# Nanobody edits against a bacterial FAS1-like dehydratase domain

The target was a bacterial FAS1-like dehydratase domain-containing protein, and the sequence used may represent one domain of it.

Target sequence: MSDADVAAKPVGLFDRSTKGLALPTVSVEVERGRIRFFAKALGESDPIHSDIAAAHAAGYPDLPAPPSFFMAIEAMADEERARLGQPSLVALLKCDFRRLLHGDESYAYHGLVFAGDALQLDTRIIDFYEKKGGLMEFVTIESSVSHAERGTLITATRTLLHRLG

The binder was a 116-residue nanobody (VHH), numbered sequentially rather than by an antibody scheme.

Starting sequence: EVQLVESGGGQVETGGSLRLSCQASGSISLIFLMAWFRQRPGKEREFVATILSSNGRTTYGSSVKGRFTISRDNAKSTVYLQMNSLKPEDTAVYYCYALGFFFDSWGQGTQVTVSS

The two are predicted to dock like this:
């Protein structure tokens, strides 16, 4: 079998020069309306996420965000990046939406987010790797959400991938 | 970034049915959930139904449970809201919503009018 019969490895699409890149820190403010809205979108019925009196009765200083609120924080941060003229993560990575899939995700919750919080989101492009002989290329992304007084509240690790062949 | 286009709104008599469609385009593989909301005259926007992308789990608002069904067709990147046994109080602008990794998005809305 000649070398000409071996299928060529597909060329990767991700911008691997972004390995190790830390996106500029983005600040977001958590509003009661955003928590209420997110809780409704998830079908969350617990009144602590929408009713101030219920939240206070449960011992919270304001509405606590429901589980998975990290995604709302990230959406708010992406809106703020756009307002600031900063590129989105998917633009920096040169994602091709026709081939792009999300992979694994892992979250660690170190504390609650409340309405009224001013938070910082930090995101870093960690590493790139391939599977299936380069037919699938992956990127690992780490993010953290922090509060100036209460420290790191949420850490997240996610992967994105292109299906190349 | 995802664009959402609703269709299927219109006028119908009490007790009738309508099916709304929401077609998604763009980075649709990143969508975590899709939902329907509505804004009734003089009211705030309220939750109607949600469907999760990962497992298709659905959740409904109490006022529509048993009458409305959210479903999806992955081949068409489309989410539907089947609305049965419609009442005048279902009159509203219905909005499609998508929440994904790194973004959320709203559709422009489609009017549903239920006449007595």
């Amino acid at each position: 079998m000649s070398d000409a019969d071996v299928a060529a490895k597909p060329v990767g699409l991700f911008d691997r020069s972004t390995k190790g890149l830390a996106l500029p820190t983005v600040s977001v403010e958590v509003e009661r309306g955003r928590i209420r809205f997110f809780a409704k979108a998830l079908g969350e019925s617990d009144p602590i996420h929408s009713d101030i009196a219920a939240a206070h009765a449960a011992g919270y200083p304001d509405l606590p965000a429901p589980p998975s609120f990290f995604m709302a924080i990230e959406a708010m941060a992406d809106e703020e990046r756009a307002r600031l003229g900063q590129p989105s993560l998917v633009a920096l990575l040169k994602c091709d939406f026709r081939r792009l899939l999300h992979g694994d995700e892992s979250y660690a919750y170190h504390g609650l987010v409340f309405a009224g919080d001013a938070l910082q989101l930090d995101t870093r492009i960690i590493d790139f790797y391939e599977k299936k002989g380069g037919l699938m290329e992956f990127v690992t992304i780490e993010s953290s959400v922090s509060h100036a007084e209460r420290g790191t509240l949420i850490t997240a690790t996610r992967t994105l991938l292109h299906r190349l062949g | 970034e995802v664009q959402l286009v609703e269709s299927g709104g219109g006028q119908v008599e009490t007790g009738g049915s309508l099916r709304l469609s929401c077609q998604a385009s763009g980075s649709i593989s990143l969508i975590f959930l899709m939902a329907w909301f509505r804004q009734r005259p003089g009211k705030e926007r309220e939750f109607v139904a949600t469907i999760l992308s990962s497992n298709g789990r659905t959740t409904y608002g109490s006022s529509v449970k048993g009458r409305f069904t959210i479903s999806r067709d992955n081949a068409k990147s489309t989410v539907y809201l089947q609305m049965n046994s419609l009442k005048p109080e279902d009159t509203a602008v219905y909005y499609c919503y998508a929440l994904g990794f790194f973004f959320d998005s709203w559709g422009q809305g489609t009017q549903v009018t239920v006449s007595s």

The site spanned helical target residues, including R34, F37, F38, A41, M71, A75 and E79, and strand residues, including L100, H102, E105 and R158. Loops contributed target G43 and F97. All structures and binding effects here came from computation, not experiment. Each step edited the nanobody and was compared with the running best, initially the starting design.

## L99Y

L99Y in CDR3 gave a much poorer predicted binder. The leucine had rested against target F38 and M71, whereas the tyrosine variant could not be placed reliably. A rigid ring with a polar tip was probably ill suited to this hydrophobic spot.

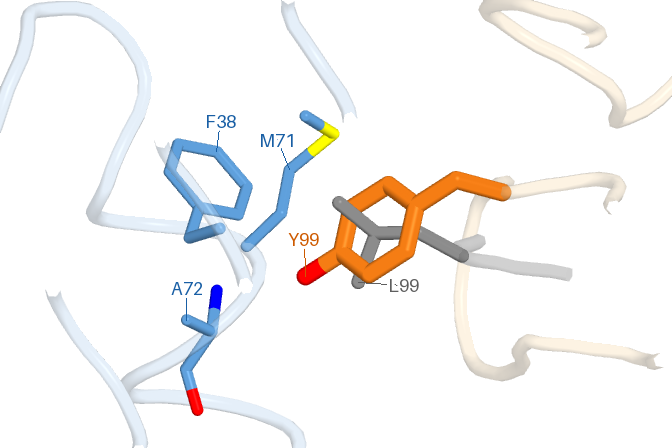
L99Y beside target F38, M71 and A72, with the old side chain gray, the new one orange and target residues blue. Dashes in these pictures mark polar contacts in a single prediction; the text goes by what most predictions agree on, which may be fewer bonds.

## S27R and S29G

With S27R and S29G in CDR1, the modelled interface deteriorated. Arginine kept the serine's contact with target F97. Binder S29 had touched target L101 and hydrogen-bonded to target L100 and H102, but glycine only grazed them. Losing these bonds to the strand may explain the decline, although the edits were not separated.

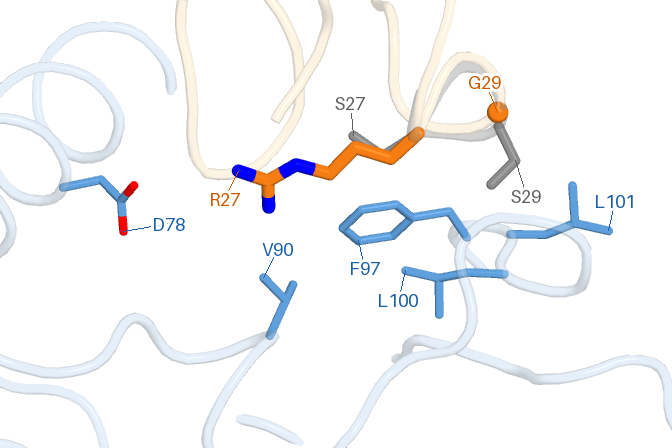
S27R and S29G near target F97, L100 and L101.

## T50Q and T59L

The CDR2 pair T50Q and T59L underperformed badly in silico. Binder T50 had hydrogen-bonded to the backbone of target A41, and binder T59 had lain against target G43. No dependable pose remained. Either longer side chain might have crowded this close approach.

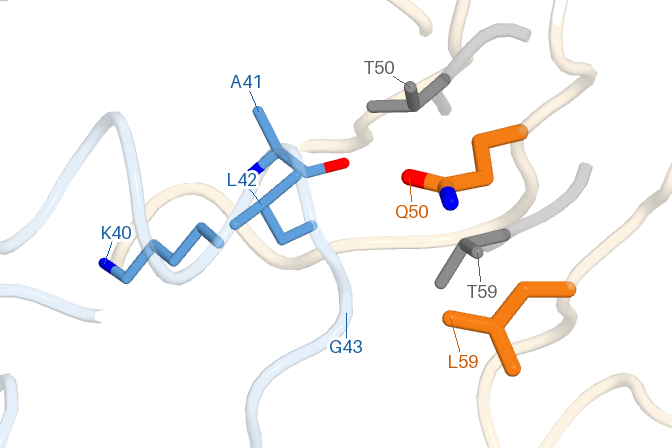
T50Q and T59L near target K40, A41, L42 and G43.

## L33E and Y97D

Combining L33E in CDR1 with Y97D in CDR3 had a strongly negative predicted effect. The leucine had brushed target A41 and L42, and the tyrosine had contacted target F37. The variant's placement was uncertain, plausibly because carboxylates are costly to bury against nonpolar surface.

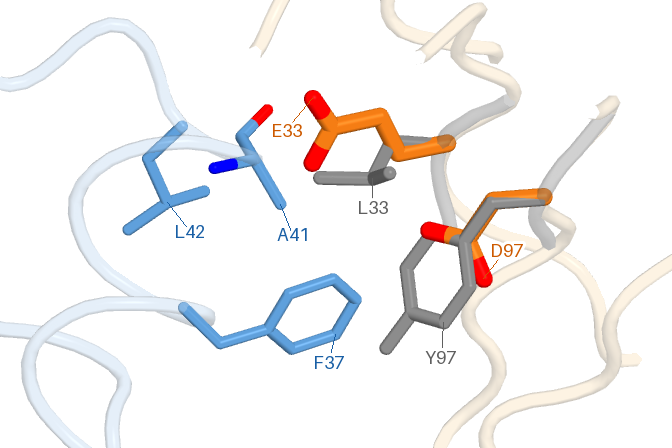
L33E and Y97D, laid onto the earlier pose, near target F37, A41 and L42.

## T50Y and D104V

T50Y in CDR2 and D104V in CDR3 produced a far poorer predicted binder, with no trustworthy pose. The edits removed the threonine that bonded to target A41 and the aspartate that formed a salt bridge with target R34. Either those losses or the new side chains' shapes could have been responsible.

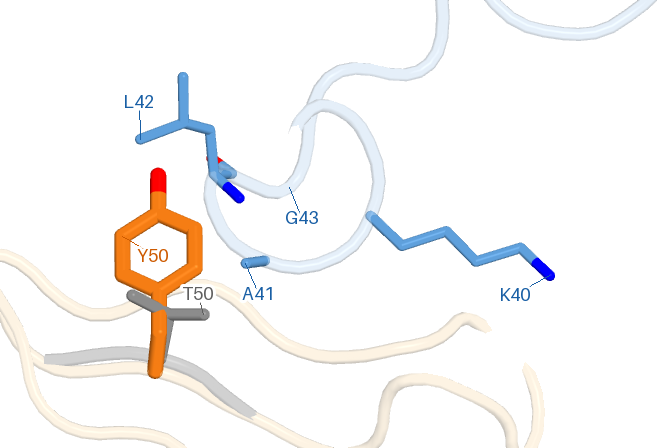
T50Y, laid onto the earlier pose, near target K40, A41, L42 and G43.

## Y97H and D104R

The modelled interface deteriorated sharply with Y97H and D104R in CDR3, and no binding mode was well supported. Histidine offered a smaller, more polar ring where tyrosine had met target F37. Arginine might have complemented target E79, but it could also have repelled target R34, the aspartate's former partner.

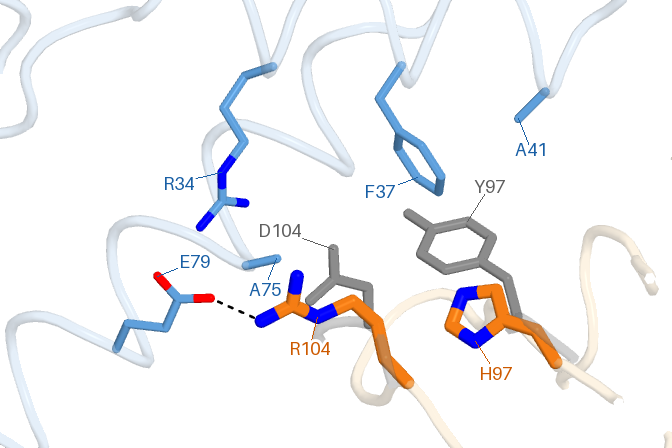
Y97H and D104R near target R34, F37, A75 and E79.

## G26I and F101Y

G26I in CDR1 with F101Y in CDR3 outperformed the starting design by a wide margin in silico and became the running best. Isoleucine settled against target F97, which glycine had scarcely reached, and binder V2 joined it. Tyrosine retained the phenylalanine's contacts with target M71, H102 and E105 and added a backbone hydrogen bond with target R158.

Nearby, binder S29 exchanged its bond to the backbone of target L100 for one to that of target H102, and binder F102 lost its bond to target E74. Added hydrophobic burial and the new bond to target R158 were both plausible contributors, but neither edit was tried alone.

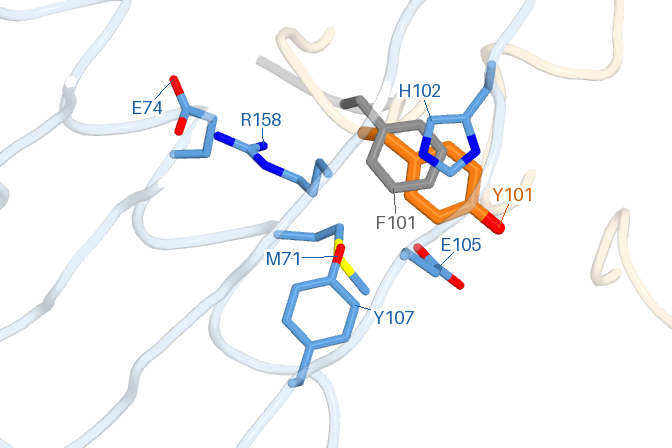
F101Y among target M71, H102, E105 and R158.

## F32L

The predicted effect of F32L in CDR1 was negative. Phenylalanine had contacted target L42, S68 and M71, while leucine only skimmed L42 and M71. Hydrophobicity alone was apparently insufficient without the ring's reach.

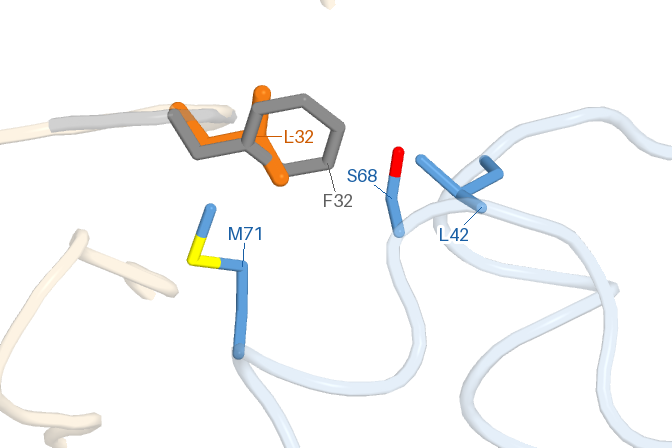
F32L near target L42, S68 and M71.

## S27P and Y101V

S27P in CDR1 together with Y101V in CDR3 fell far below the running best in silico. Serine and proline both made only marginal contact. Valine kept target H102 but lost the tyrosine's contacts with target M71, E105 and R158, so it was probably too short. Proline may also have reshaped CDR1, where binder S29 lost its bond to target H102.

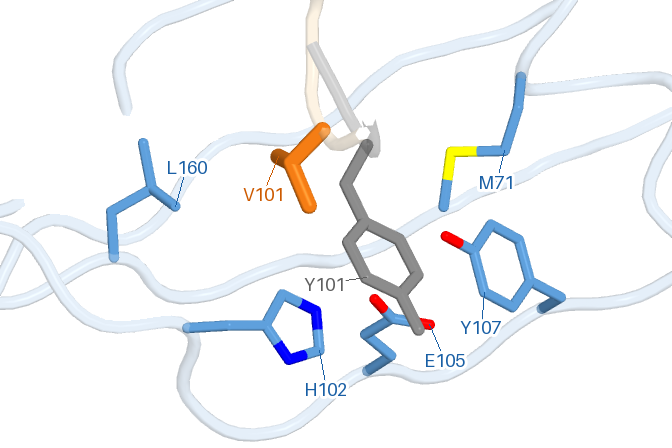
Y101V near target M71, H102 and E105.

## D104G

D104G in CDR3 yielded a better predicted binder and was carried forward. Aspartate had paired with target R34 and touched target A75, but it also lay near the like-charged target E79. Glycine gave up the salt bridge and made a backbone hydrogen bond with target D78. Binder L33 and A35 gained contact with target F37 as binder Y97 lost it. Removing charge and bulk beside an acidic stretch of helix may have let the nanobody seat more favorably.

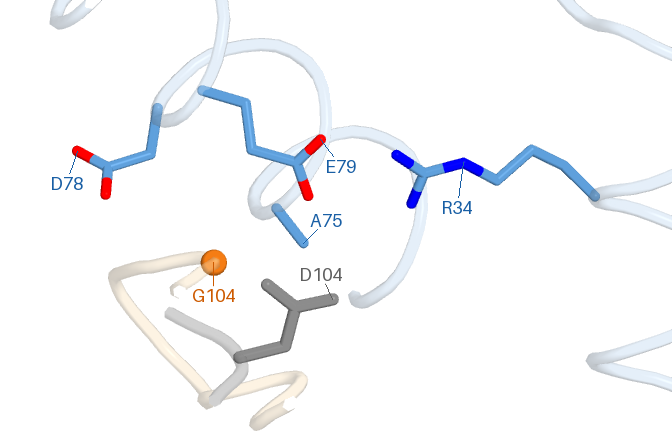
D104G near target R34, A75, D78 and E79.

## L52M

L52M in CDR2 left predicted binding essentially unchanged and was not kept. Methionine reached target L42, where leucine had made only glancing contact with target A41 and L42. Binder T50 also gained target F37, while binder Y97 lost packing against target E79, so the changes may have offset each other.

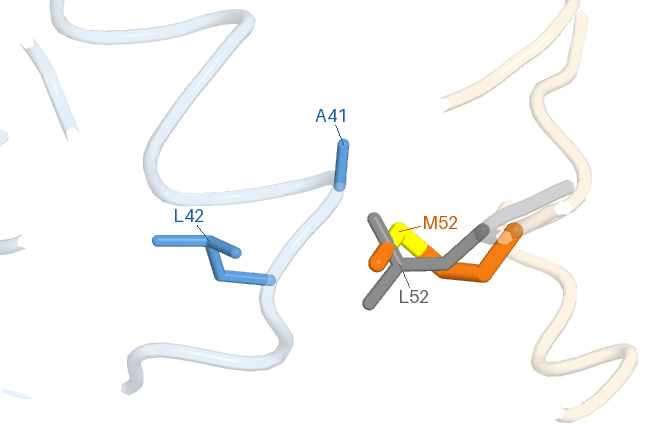
L52M beside target A41 and L42.

## Y101Q

Y101Q in CDR3 underperformed in silico. Glutamine hydrogen-bonded to target E105, Y107 and R158 and still touched target H102, but it lost the tyrosine's contact with target M71. Binder Y97 also lost hydrogen bonds it had by then formed with target R34 and E79. The new polar contacts apparently did not compensate.

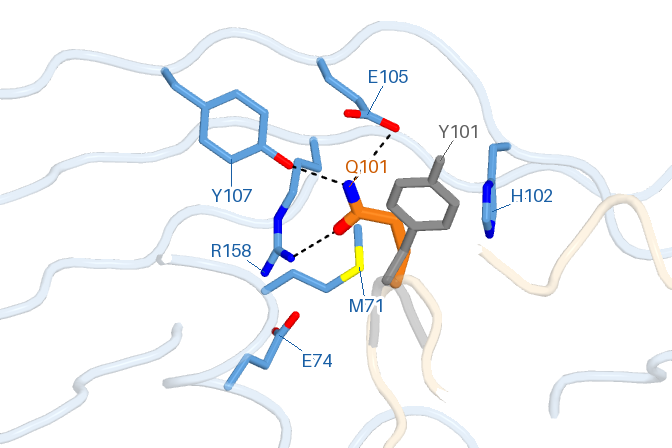
Y101Q among target M71, H102, E105, Y107 and R158.

## L99I

The modelled interface improved with L99I in CDR3, making this variant the running best. Both isomers contacted target F38, M71, A72 and A75, and binder L33 now also reached target F38. Isoleucine's branching near the backbone may have fitted this hydrophobic patch more closely, though the contacts explained little of the gain.

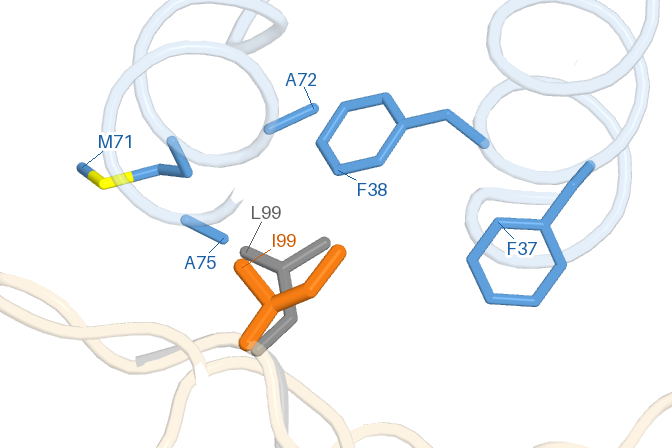
L99I among target F38, M71, A72 and A75.

## R57T

The predicted effect of R57T in CDR2 was neutral, so arginine stayed. It had lain against target G43, whereas threonine made no persistent contact, and binder L52 slipped away from target A41. These contacts seemed to contribute little.

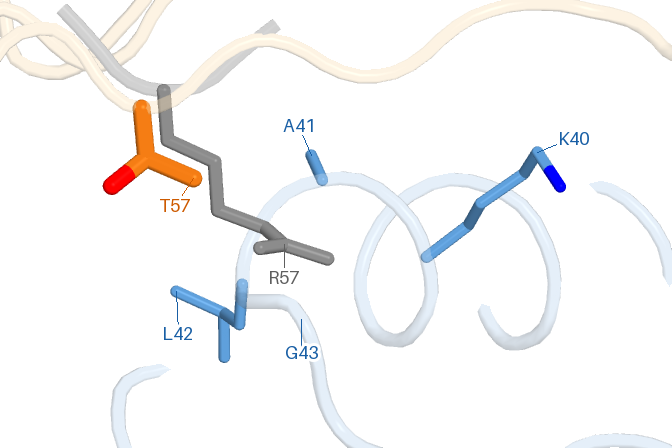
R57T near target A41, L42 and G43.

## T50I

T50I in CDR2 performed on a par with the running best in silico and was not adopted. Threonine by now simply packed against target F37 and A41, as did isoleucine. Elsewhere, binder T59 and F102 gained hydrogen bonds while binder Y101 lost one. A compact, branched side chain appeared adequate with or without a hydroxyl.

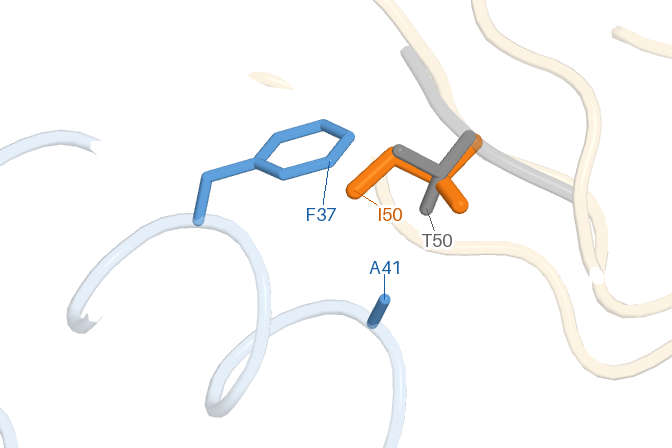
T50I beside target F37 and A41.

## I99L and G104L

I99L and G104L in CDR3 made a much poorer predicted binder. Binder residue 99 kept target F38 but lost M71, A72 and A75. Leucine at 104 touched target A75 in place of glycine's bond to target D78, and binder L33 and A35 lost target F37. Because leucine at 99 had previously reached the whole patch, the bulk at 104 may have pushed the nanobody off the helices.

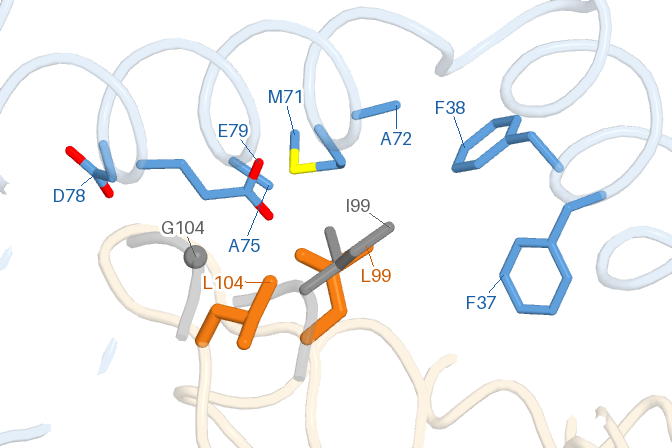
I99L and G104L near target F38, M71, A75 and D78.

## S29G and F103K

With S29G in CDR1 and F103K in CDR3, the modelled interface deteriorated severely, leaving no credible pose. The serine had only brushed target H102, and the phenylalanine target E74, A75 and D78. Such light contacts did not explain the result. Lysine might have complemented those acids, but either edit could have disturbed its loop's conformation.

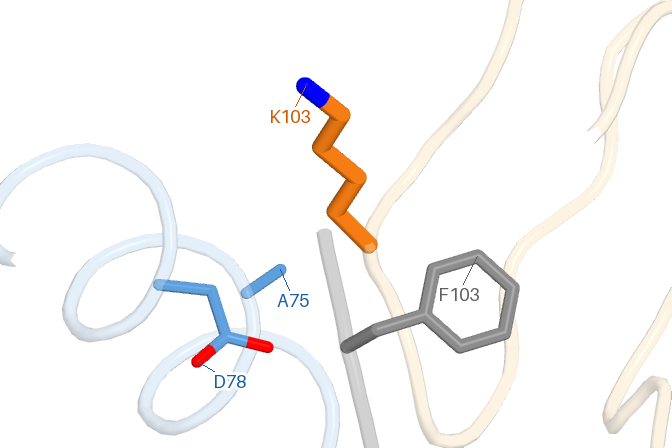
F103K near target A75 and D78.

## Y101R

Y101R in CDR3 was neither a better nor a poorer predicted binder, and tyrosine was retained. Arginine preserved contact with target M71 and H102 and formed a salt bridge with target E105. The backbone bond to target R158 disappeared, while binder F102 gained one to target E74. Arginine's long side chain probably substituted for the ring by reaching target M71, which valine and glutamine had not done.

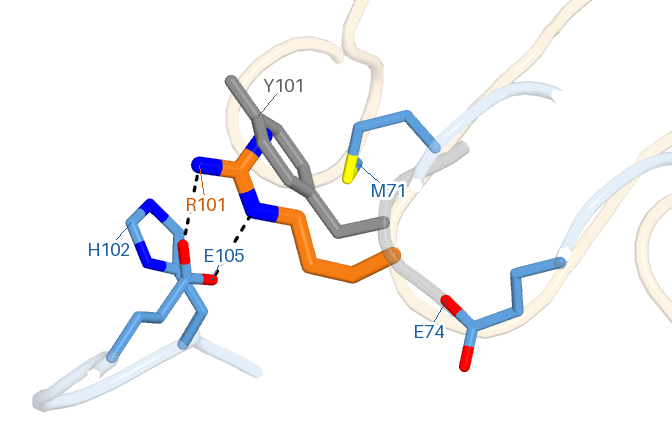
Y101R among target M71, H102 and E105.

## Final design

The overall best design carried G26I, L99I, F101Y and D104G. It was a far better predicted binder than the starting design, and its interface was modelled with confidence.

Final sequence: EVQLVESGGGQVETGGSLRLSCQASISISLIFLMAWFRQRPGKEREFVATILSSNGRTTYGSSVKGRFTISRDNAKSTVYLQMNSLKPEDTAVYYCYAIGYFFGSWGQGTQVTVSS

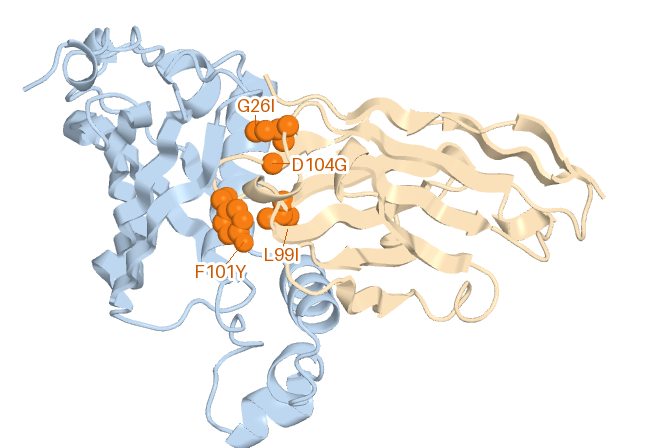
The final complex, with the target pale blue, the binder pale orange and side chains that differ from the start as orange spheres.

## What the target wants from a binder

The predictions favored close hydrophobic packing around target F38 and M71. Binder position 99 did best with isoleucine, and position 32 preferred phenylalanine to leucine. Position 101 suited a side chain able to span target M71, H102 and E105, with tyrosine and arginine performing alike. Glycine was preferred at binder 104, beside target D78 and E79. Isoleucine at binder 26 covered target F97, although its benefit was not separated from that of F101Y.

Binder L30 and F102 supplied further hydrophobic contact with the target's strands but were never varied. CDR2 tolerated methionine at 52, threonine at 57 and isoleucine at 50 without predicted gain.

The predictions disfavored tyrosine at binder 99, leucine at 32, and side chains at 101 that lost target M71. Paired edits also suggested avoiding glutamine or tyrosine at 50, glycine at 29, bulky residues at 104, acids facing target F37 and A41, and replacement of binder Y97 or F103, though none of these was isolated. Overall, the models favored a close fit to the nonpolar surface over additional polar bonds.